Side-chain replacements in a minibinder against an ArsR family regulator

The target is an ArsR family transcriptional regulator from Pseudoflavonifractor, possibly just one domain of it. The site is mostly helical, with nonpolar side chains among polar and charged ones, and the binder is a 70-residue miniprotein with three helices. All structures and binding effects here are computed predictions, and none has been measured.

Target sequence: MEGPGIFKALSDPVRREILLLLRGGELPAGEIAVRLSMTAAAASYHLSCMKRAGLIRERREKNYIYYEMNATVLEEAVLWLSQLCAGAGEERHEARKTVEDAVLYSDGAAAGGDTGGSAGAAGGDSHAL

Starting binder: PSRRERLVKLFENLYELAERGELDEYFDAGLSPDRIIEELADILKAIYMALGLDVEVFEEAFEEFKRRLQ

Predicted starting complex, target first:
């Protein structure tokens, strides 16, 4: 599981800034360095750490390397924390599903709000993503 | 429960783990539980922003969690 490595990599605020730059799409290392006012060597170091943690992927196109965010890994990191909180036992699997729905994929933002108390839990609404 | 309430519960549970030392291996040695939860909040906020999730609800939940901690 990559969860612990992801949290260690993101404990550095520079790497958090790189992550936020990449939410708008892939970028080459040189552009990242320019936007964050750092040397090419410093950017390469941080990108290497993030790649090793699985936070970003390389895409090669001829003489260019582009970096892109790995959204699936970010989601797994949040789920990993939720699993730690669920404790031991058979209910860990069900707690993961509940926290995943509550923390990552509720139907509150993109699919419309579910503000009716327990209605969302009972209704079987189409809030899946 | 609302998304905010579920996030508050997540923070409360994470803080209990930090108090029991169960998160120590994931952070620098010697961090207090208060420092660990602040680091986690910063990291989770960045993840929420990167994924386009509702940061306002996240921030409200963390502030409420801190209020209950007092």
């Amino acid at each position: 599981m990559e969860g612990p490595g992801i949290f260690k990599a993101l404990s550095d605020p520079v790497r958090r800034e790189i992550l936020l730059l990449l939410r708008g799409g892939e970028l080459p290392a040189g552009e990242i360095a320019v936007r964050l006012s750092m040397t090419a060597a410093a950017a390469s170091y941080h990108l290497s750490c993030m790649k090793r943690a699985g936070l970003i992927r390389e895409r090669r196109e001829k003489n260019y390397i582009y970096y892109e965010m790995n959204a699936t890994v970010l989601e797994e990191a949040v789920l990993w924390l939720s699993q730690l909180c669920a404790g031991a036992g058979e209910e860990r699997h069900e707690a993961r599903k509940t926290v995943e729905d509550a923390v990552l994929y509720s139907d509150g933002a993109a699919a419309g709000g579910d503000t009716g108390g327990s209605a969302g839990a009972a209704g079987g609404d189409s809030h899946a993503l | 429960p609302s998304r905010r309430e579920r996030l508050v519960k997540l923070f409360e549970n994470l803080y209990e783990l930090a108090e029991r030392g169960e998160l120590d291996e994931y952070f620098d040695a010697g961090l207090s539980p208060d420092r660990i939860i602040e680091e986690l909040a910063d990291i989770l906020k960045a993840i929420y922003m990167a994924l386009g999730l509702d940061v306002e609800v996240f921030e409200e939940a963390f502030e409420e969690f801190k209020r209950r901690l007092q």

Each mutant is compared with the parent, meaning the best design so far. Replacements are always in the binder.

1. Would N13S with A46T be a step backward? N13, in helix 1, touches target C85, and A46, in helix 3, touches target R16. Prediction: No, a step forward, and this mutant becomes the parent. S13 keeps its contact, while T46 adds target L20. Threonine's methyl group may cover more nonpolar surface, though either replacement could be responsible.

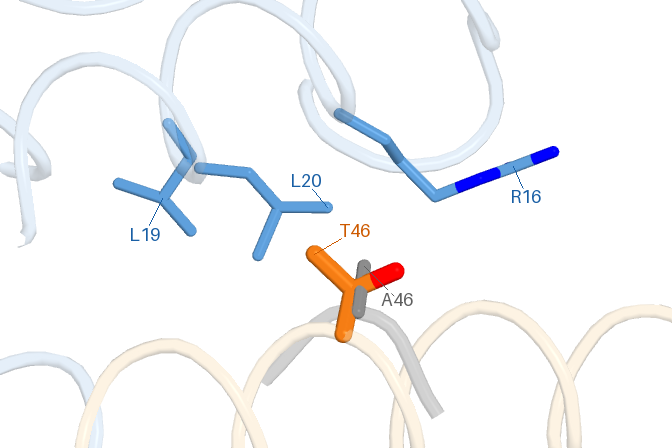
A46T near target R16, L19 and L20, with the old side chain gray, the new one orange and target residues blue. Dashes in these pictures mark polar contacts in a single prediction; the text goes by what most predictions agree on, which may be fewer bonds.

2. Is it true that I43L with T46K outperforms the parent? I43, in helix 3, rests against target F7, L10 and S11, and T46 against target R16 and L20. Prediction: No, it underperforms badly. L43 trades target S11 for R16, and K46 forms a salt bridge with target E17. The charge pairing may not make up for altered packing and a lysine beside the positive target R16.

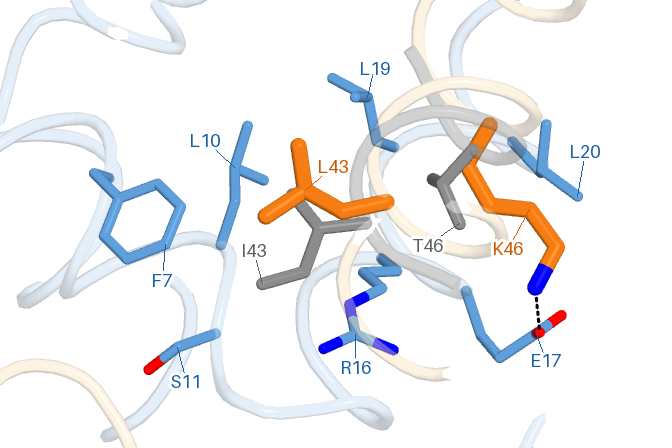
I43L and T46K near target F7, L10, S11, R16 and E17.

3. Would L17I with L51V be a gain or a loss? L17, in helix 1, meets target L84 and C85, and L51, in helix 3, meets target A71, L74 and E75. Prediction: A loss. I17 keeps both partners, but V51 only grazes target L74 and T115. Valine is probably too short to fill leucine's place.

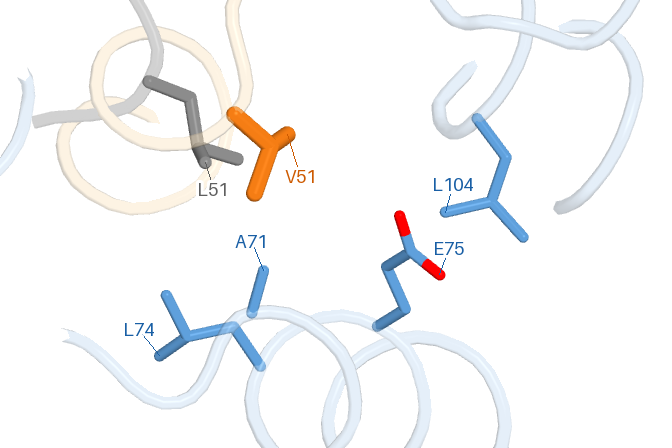
L51V near target A71, L74 and E75.

4. Does V8I with T46A improve binding? V8, in helix 1, has no lasting target contact, while T46 touches target R16 and L20. Prediction: No, it makes binding worse. I8 also stays off the target, and A46 gives up target L20. This supports a useful role for threonine, although V8I may contribute.

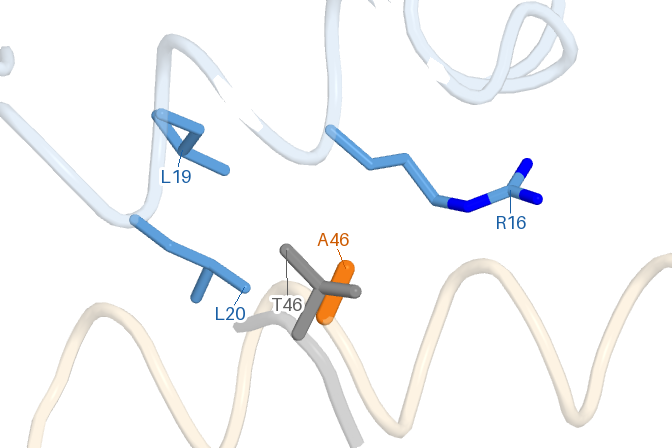
T46A near target R16, L19 and L20.

5. Could L17P with L23I boost affinity? L17 lies against target L84 and C85, and L23, in helix 2, just brushes target L84. Prediction: No, it likely reduces binding sharply. I23 settles against target L84, but P17 retains only C85. Proline lacks the backbone NH that a helix uses for hydrogen bonding, so it may disturb helix 1.

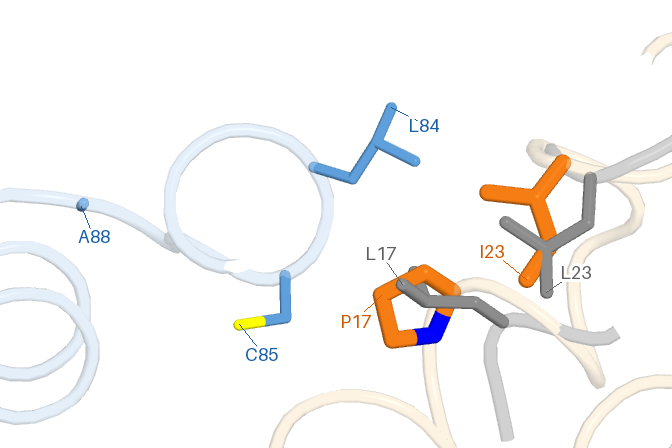
L17P and L23I near target L84, C85 and A88.

6. Would L40N with L51I set the binder back? L40, in helix 3, contacts target F7, and L51 contacts target A71, L74 and E75. Prediction: Yes, binding worsens. N40 makes no stable contact, I51 loses target A71, and the binder shifts position. A polar amide is probably a poor partner for a phenyl ring, and isoleucine's branching may fit less well.

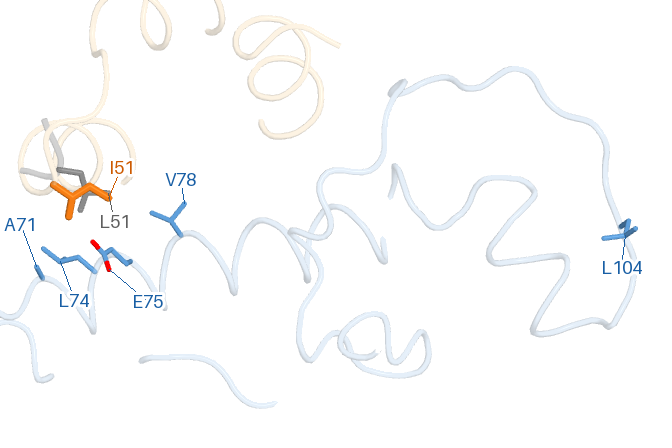
L51I near target A71, L74, E75 and V78.

7. Is it fair to say that K9R with F11L outperforms the parent? Both positions are in helix 1, and neither touches the target consistently. Prediction: Yes, it does, and it becomes the parent. Neither new residue contacts the target either. Elsewhere, binder E39 gains a hydrogen bond to target S11 as binder I43 leaves that residue. The effect may be indirect, since the contacts offer no clear explanation.

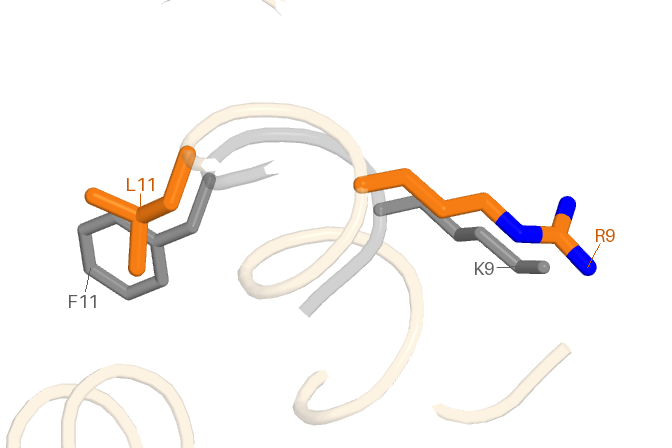
K9R and F11L, with no target residue close enough to be drawn.

8. Would R6M with F27K be a gain or a loss? R6, in helix 1, touches target A102, and loop residue F27 grazes target K8 and S11. Prediction: A large loss. M6 moves to target T98, and K27 has no steady partner. Binder Y26 also loses target W80, and binder L40 loses target F7. The ring at position 27 may have been supporting these neighbors.

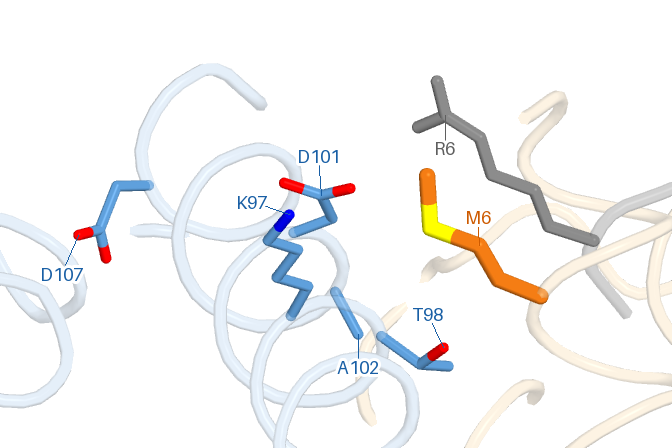
R6M near target T98, D101 and A102.

9. Does L40A with L51M improve binding? L40 sits against target F7 and L81, and L51 against target A71, L74 and E75. Prediction: No, it makes binding much worse. A40 loses both partners, M51 keeps only target L74, and the binder shifts, pulling its I47 off target V78. The two leucines probably help seat helix 3.

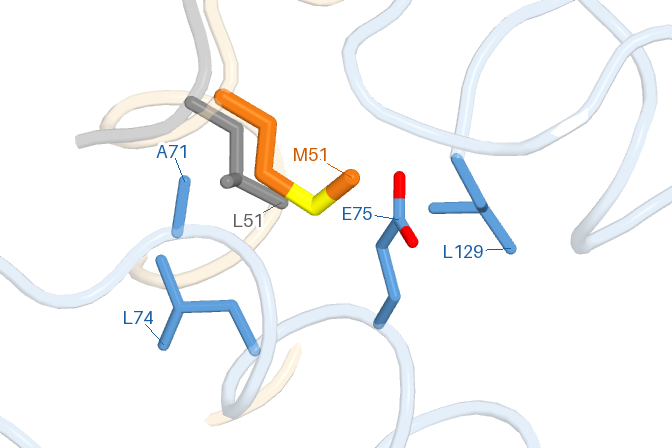
L51M near target A71, L74 and E75.

10. Could L17I with I43L raise affinity? L17 contacts target L84 and C85, and I43 contacts target F7 and L10. Prediction: No, binding likely drops steeply. Both keep their partners and L43 adds target R16, while binder E39 swaps its hydrogen bond to target S11 for a salt bridge with R16. These replacements only move a branch point, which suggests that shape matters as well as hydrophobicity.

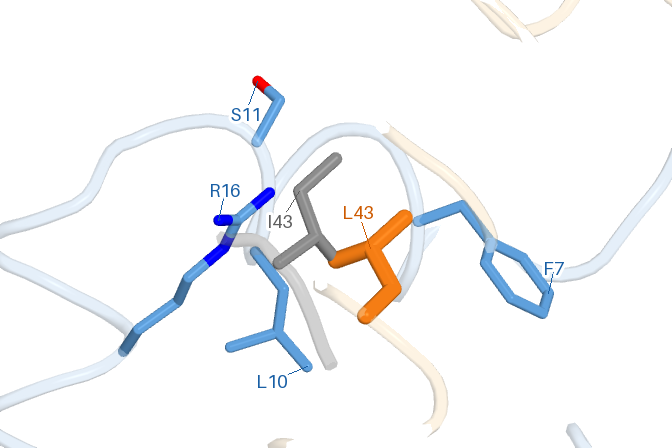
I43L near target F7, L10, S11 and R16.

11. Would M49W with A50Y be a step backward? In helix 3, M49 touches target L20 and hydrogen-bonds through its backbone to target R23, while A50 touches target L19. Prediction: Yes, binding worsens greatly. Both rings pack against target R23, and Y50 also reaches target M69 and L74, but binder L51 loses target A71 and L74. The added bulk seems to displace existing packing.

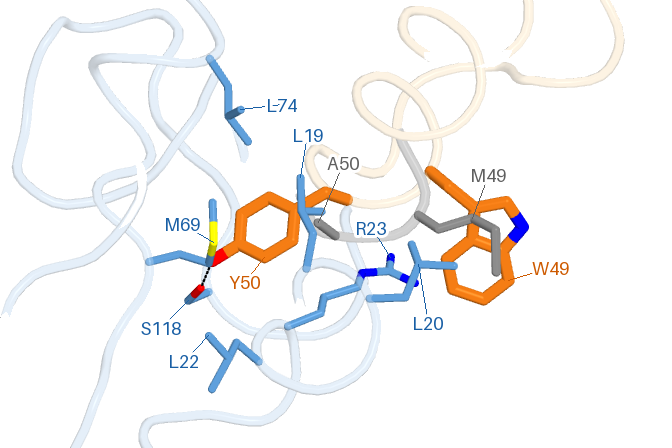
M49W and A50Y near target L19, L20, R23, M69 and L74.

12. Is it true that L10M with A50R beats the parent? Binder L10, in helix 1, touches target C85, and A50 touches target L19. Prediction: No, it falls far short. M10 turns to target V99, and R50 lies against target R23, M69 and L74. The binder shifts, and its L14, L17 and L51 each lose a contact. Arginine may be too large here, and its charge could repel target R23.

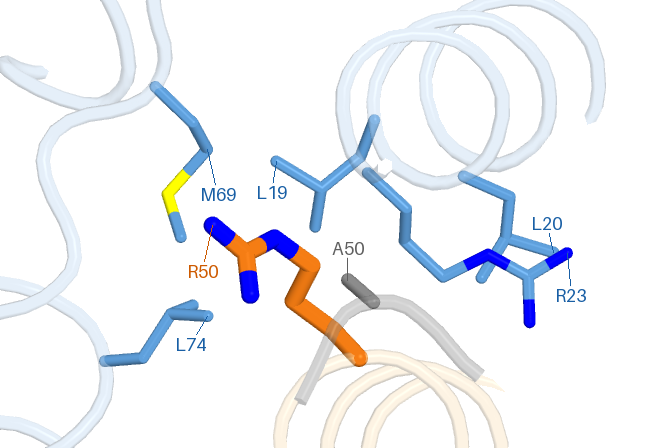
A50R near target L19, L20, R23, M69 and L74.

13. Would T46A with Y48F be a gain or a loss? T46 contacts target R16 and L20, while Y48, in helix 3, packs against target V103 and hydrogen-bonds to its backbone. Prediction: A loss. A46 again lets go of target L20, and F48 keeps its packing but has no hydroxyl for the bond. Since mutant 4 also carries T46A and falls behind, Y48F need not be the cause.

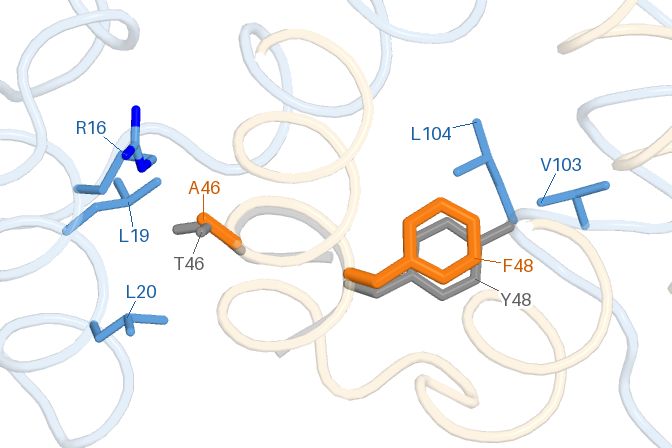
T46A and Y48F near target R16, L20 and V103.

14. Does combining L10F, E39T and D42A improve binding? Binder L10 touches target C85. In helix 3, E39 hydrogen-bonds to target S11, and D42 forms a salt bridge with target R16. Prediction: Yes, and this mutant becomes the parent. F10 spreads across target L81, S82 and C85, T39 packs against target S11, and A42 hardly reaches target R16. Broader ring packing may outweigh the two lost polar bonds, though no replacement is tested alone.

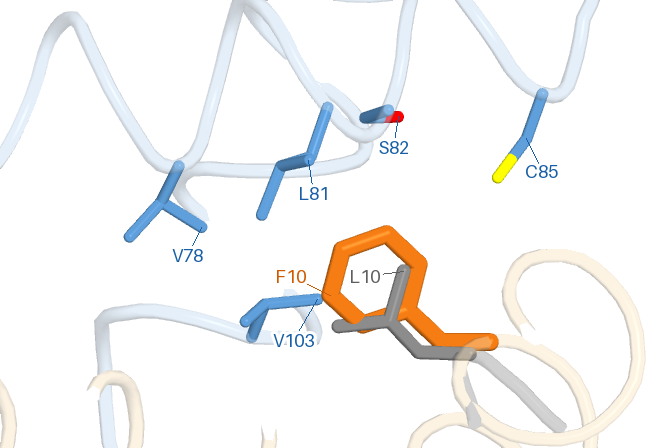
L10F near target V78, L81, S82 and C85.

15. Could Y26L with M49E boost affinity? Y26, in helix 2, rests on target W80, while M49 touches target L20 and makes a backbone hydrogen bond to target R23. Prediction: No, binding likely stays level, and the parent is kept. L26 contacts target F7 and W80. E49 preserves methionine's contacts and adds a salt bridge to target R23. Both positions may be tolerant, or the effects may cancel.

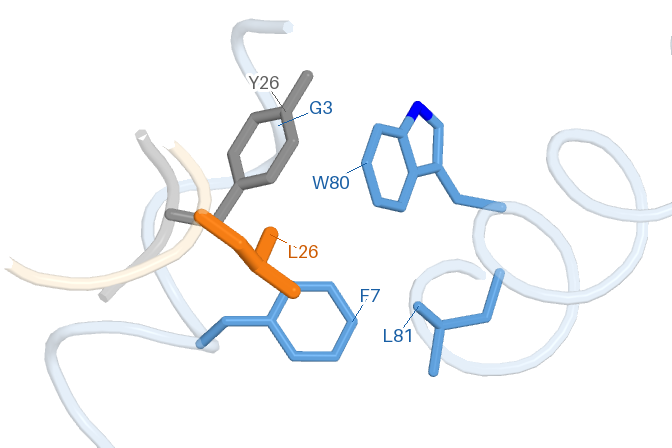
Y26L near target F7, W80 and L81.

16. Would F10W, L17W and M49T together set the binder back? F10 covers target L81, S82 and C85, L17 meets target L84 and C85, and M49 engages target L20 and R23. Prediction: Yes, binding worsens. W17 and T49 keep the same partners, while W10 exchanges target C85 for V99. Two tryptophans may be more bulk than this face of helix 1 can accommodate.

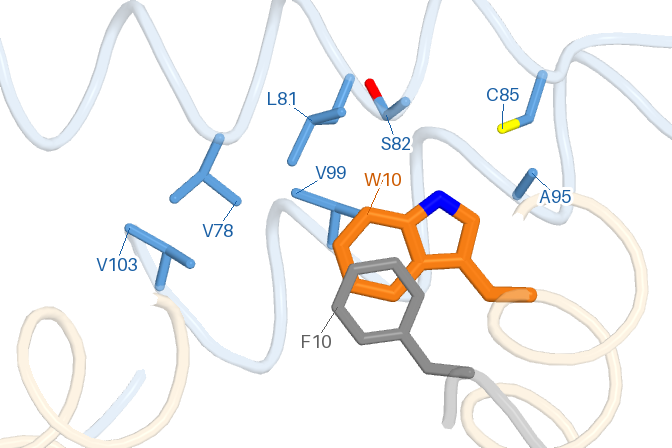
F10W near target L81, S82, C85 and V99.

17. Is it fair to say that S13P with A42V outperforms the parent? S13 touches target C85, and A42 only skims target R16. Prediction: No, it underperforms by a wide margin. P13 keeps its contact and V42 packs against target R16, but binder L14 loses target L81 and binder L17 loses target C85. As in mutant 5, proline probably distorts helix 1.

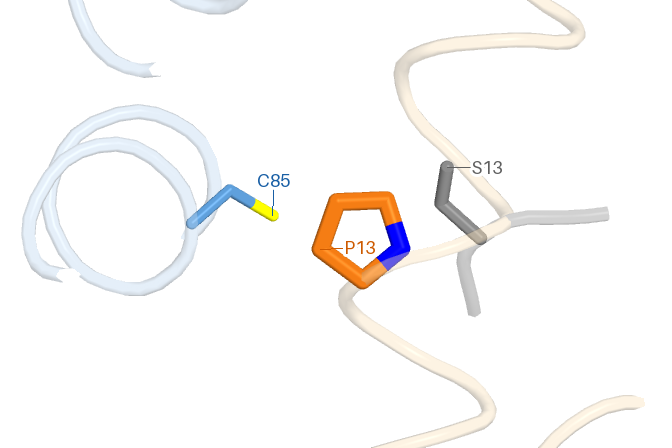
S13P beside target C85.

18. Would R3G, I43T and L51M together be a gain or a loss? R3, in helix 1, contacts target Y105, I43 contacts target F7 and L10, and L51 contacts target A71 and L74. Prediction: A large loss. G3 makes only glancing contacts, and M51 trades target A71 for L104. T43 keeps its partners and hydrogen-bonds to the backbone of target L10. That bond probably cannot repay the nonpolar surface given up.

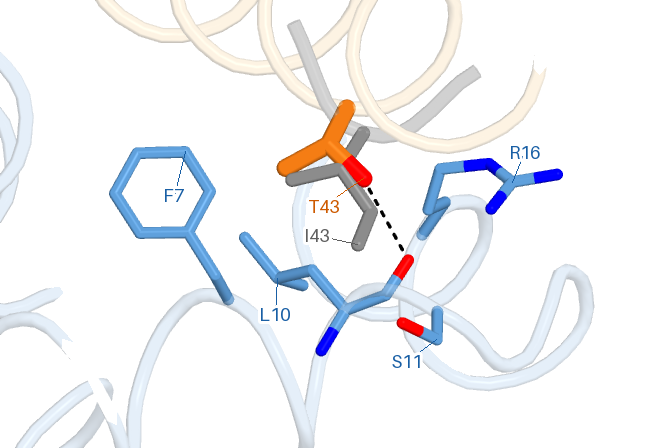
I43T near target F7, L10, S11 and R16.

19. Does S13V with Y48I improve binding? S13 touches target C85, and Y48 packs against target V103, with no hydrogen bond in this parent. Prediction: No, it is roughly neutral, and the parent stays. V13 and I48 keep the same partners, suggesting that position 13 accepts valine and that position 48 does not require a ring.

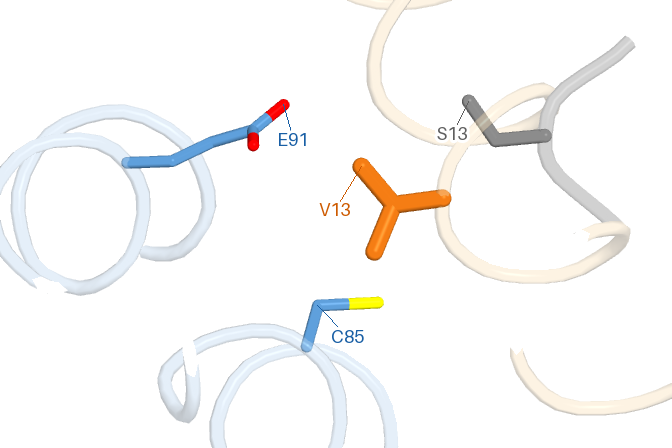
S13V near target C85 and E91.

The best design overall is mutant 14, which carries K9R, L10F, F11L, N13S, E39T, D42A and A46T. It is predicted to bind far better than the starting binder, and its interface is modelled with confidence.

Final binder: PSRRERLVRFLESLYELAERGELDEYFDAGLSPDRIIETLAAILKTIYMALGLDVEVFEEAFEEFKRRLQ

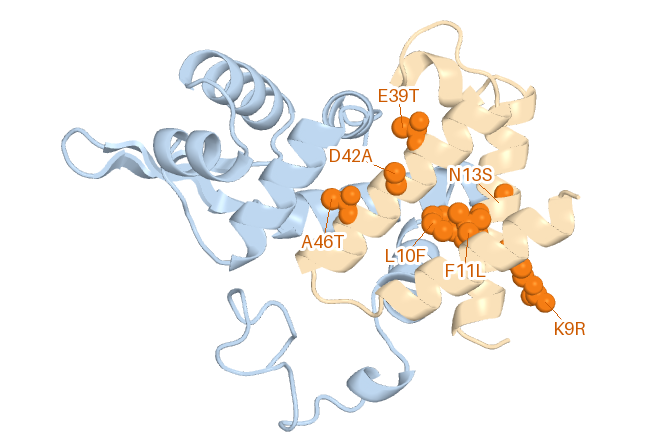
The final complex, with the target pale blue, the binder pale orange and side chains that differ from the start as orange spheres.

What does this target want from a binder? Since replacements come in groups, each position's role is an inference, but the predictions favor closely fitted nonpolar packing. In binder helix 3, they favor L40 and I43 against target F7, T46 against target R16 and L20, a small A50 against target L19, and L51 against target A71 and L74. Binder L44 and I47, never varied, add packing on target L81, L74 and V78. In binder helix 1, the favored set is F10, L14 and L17 over target L81, L84 and C85. Binder positions 13, 26, 48 and 49 appear more flexible.

The predictions weigh against proline within helix 1, bulky residues at binder position 50, small or polar ones at 40, and even similar substitutes for I43 and L51. They give little reason to sacrifice packing for an extra salt bridge or hydrogen bond.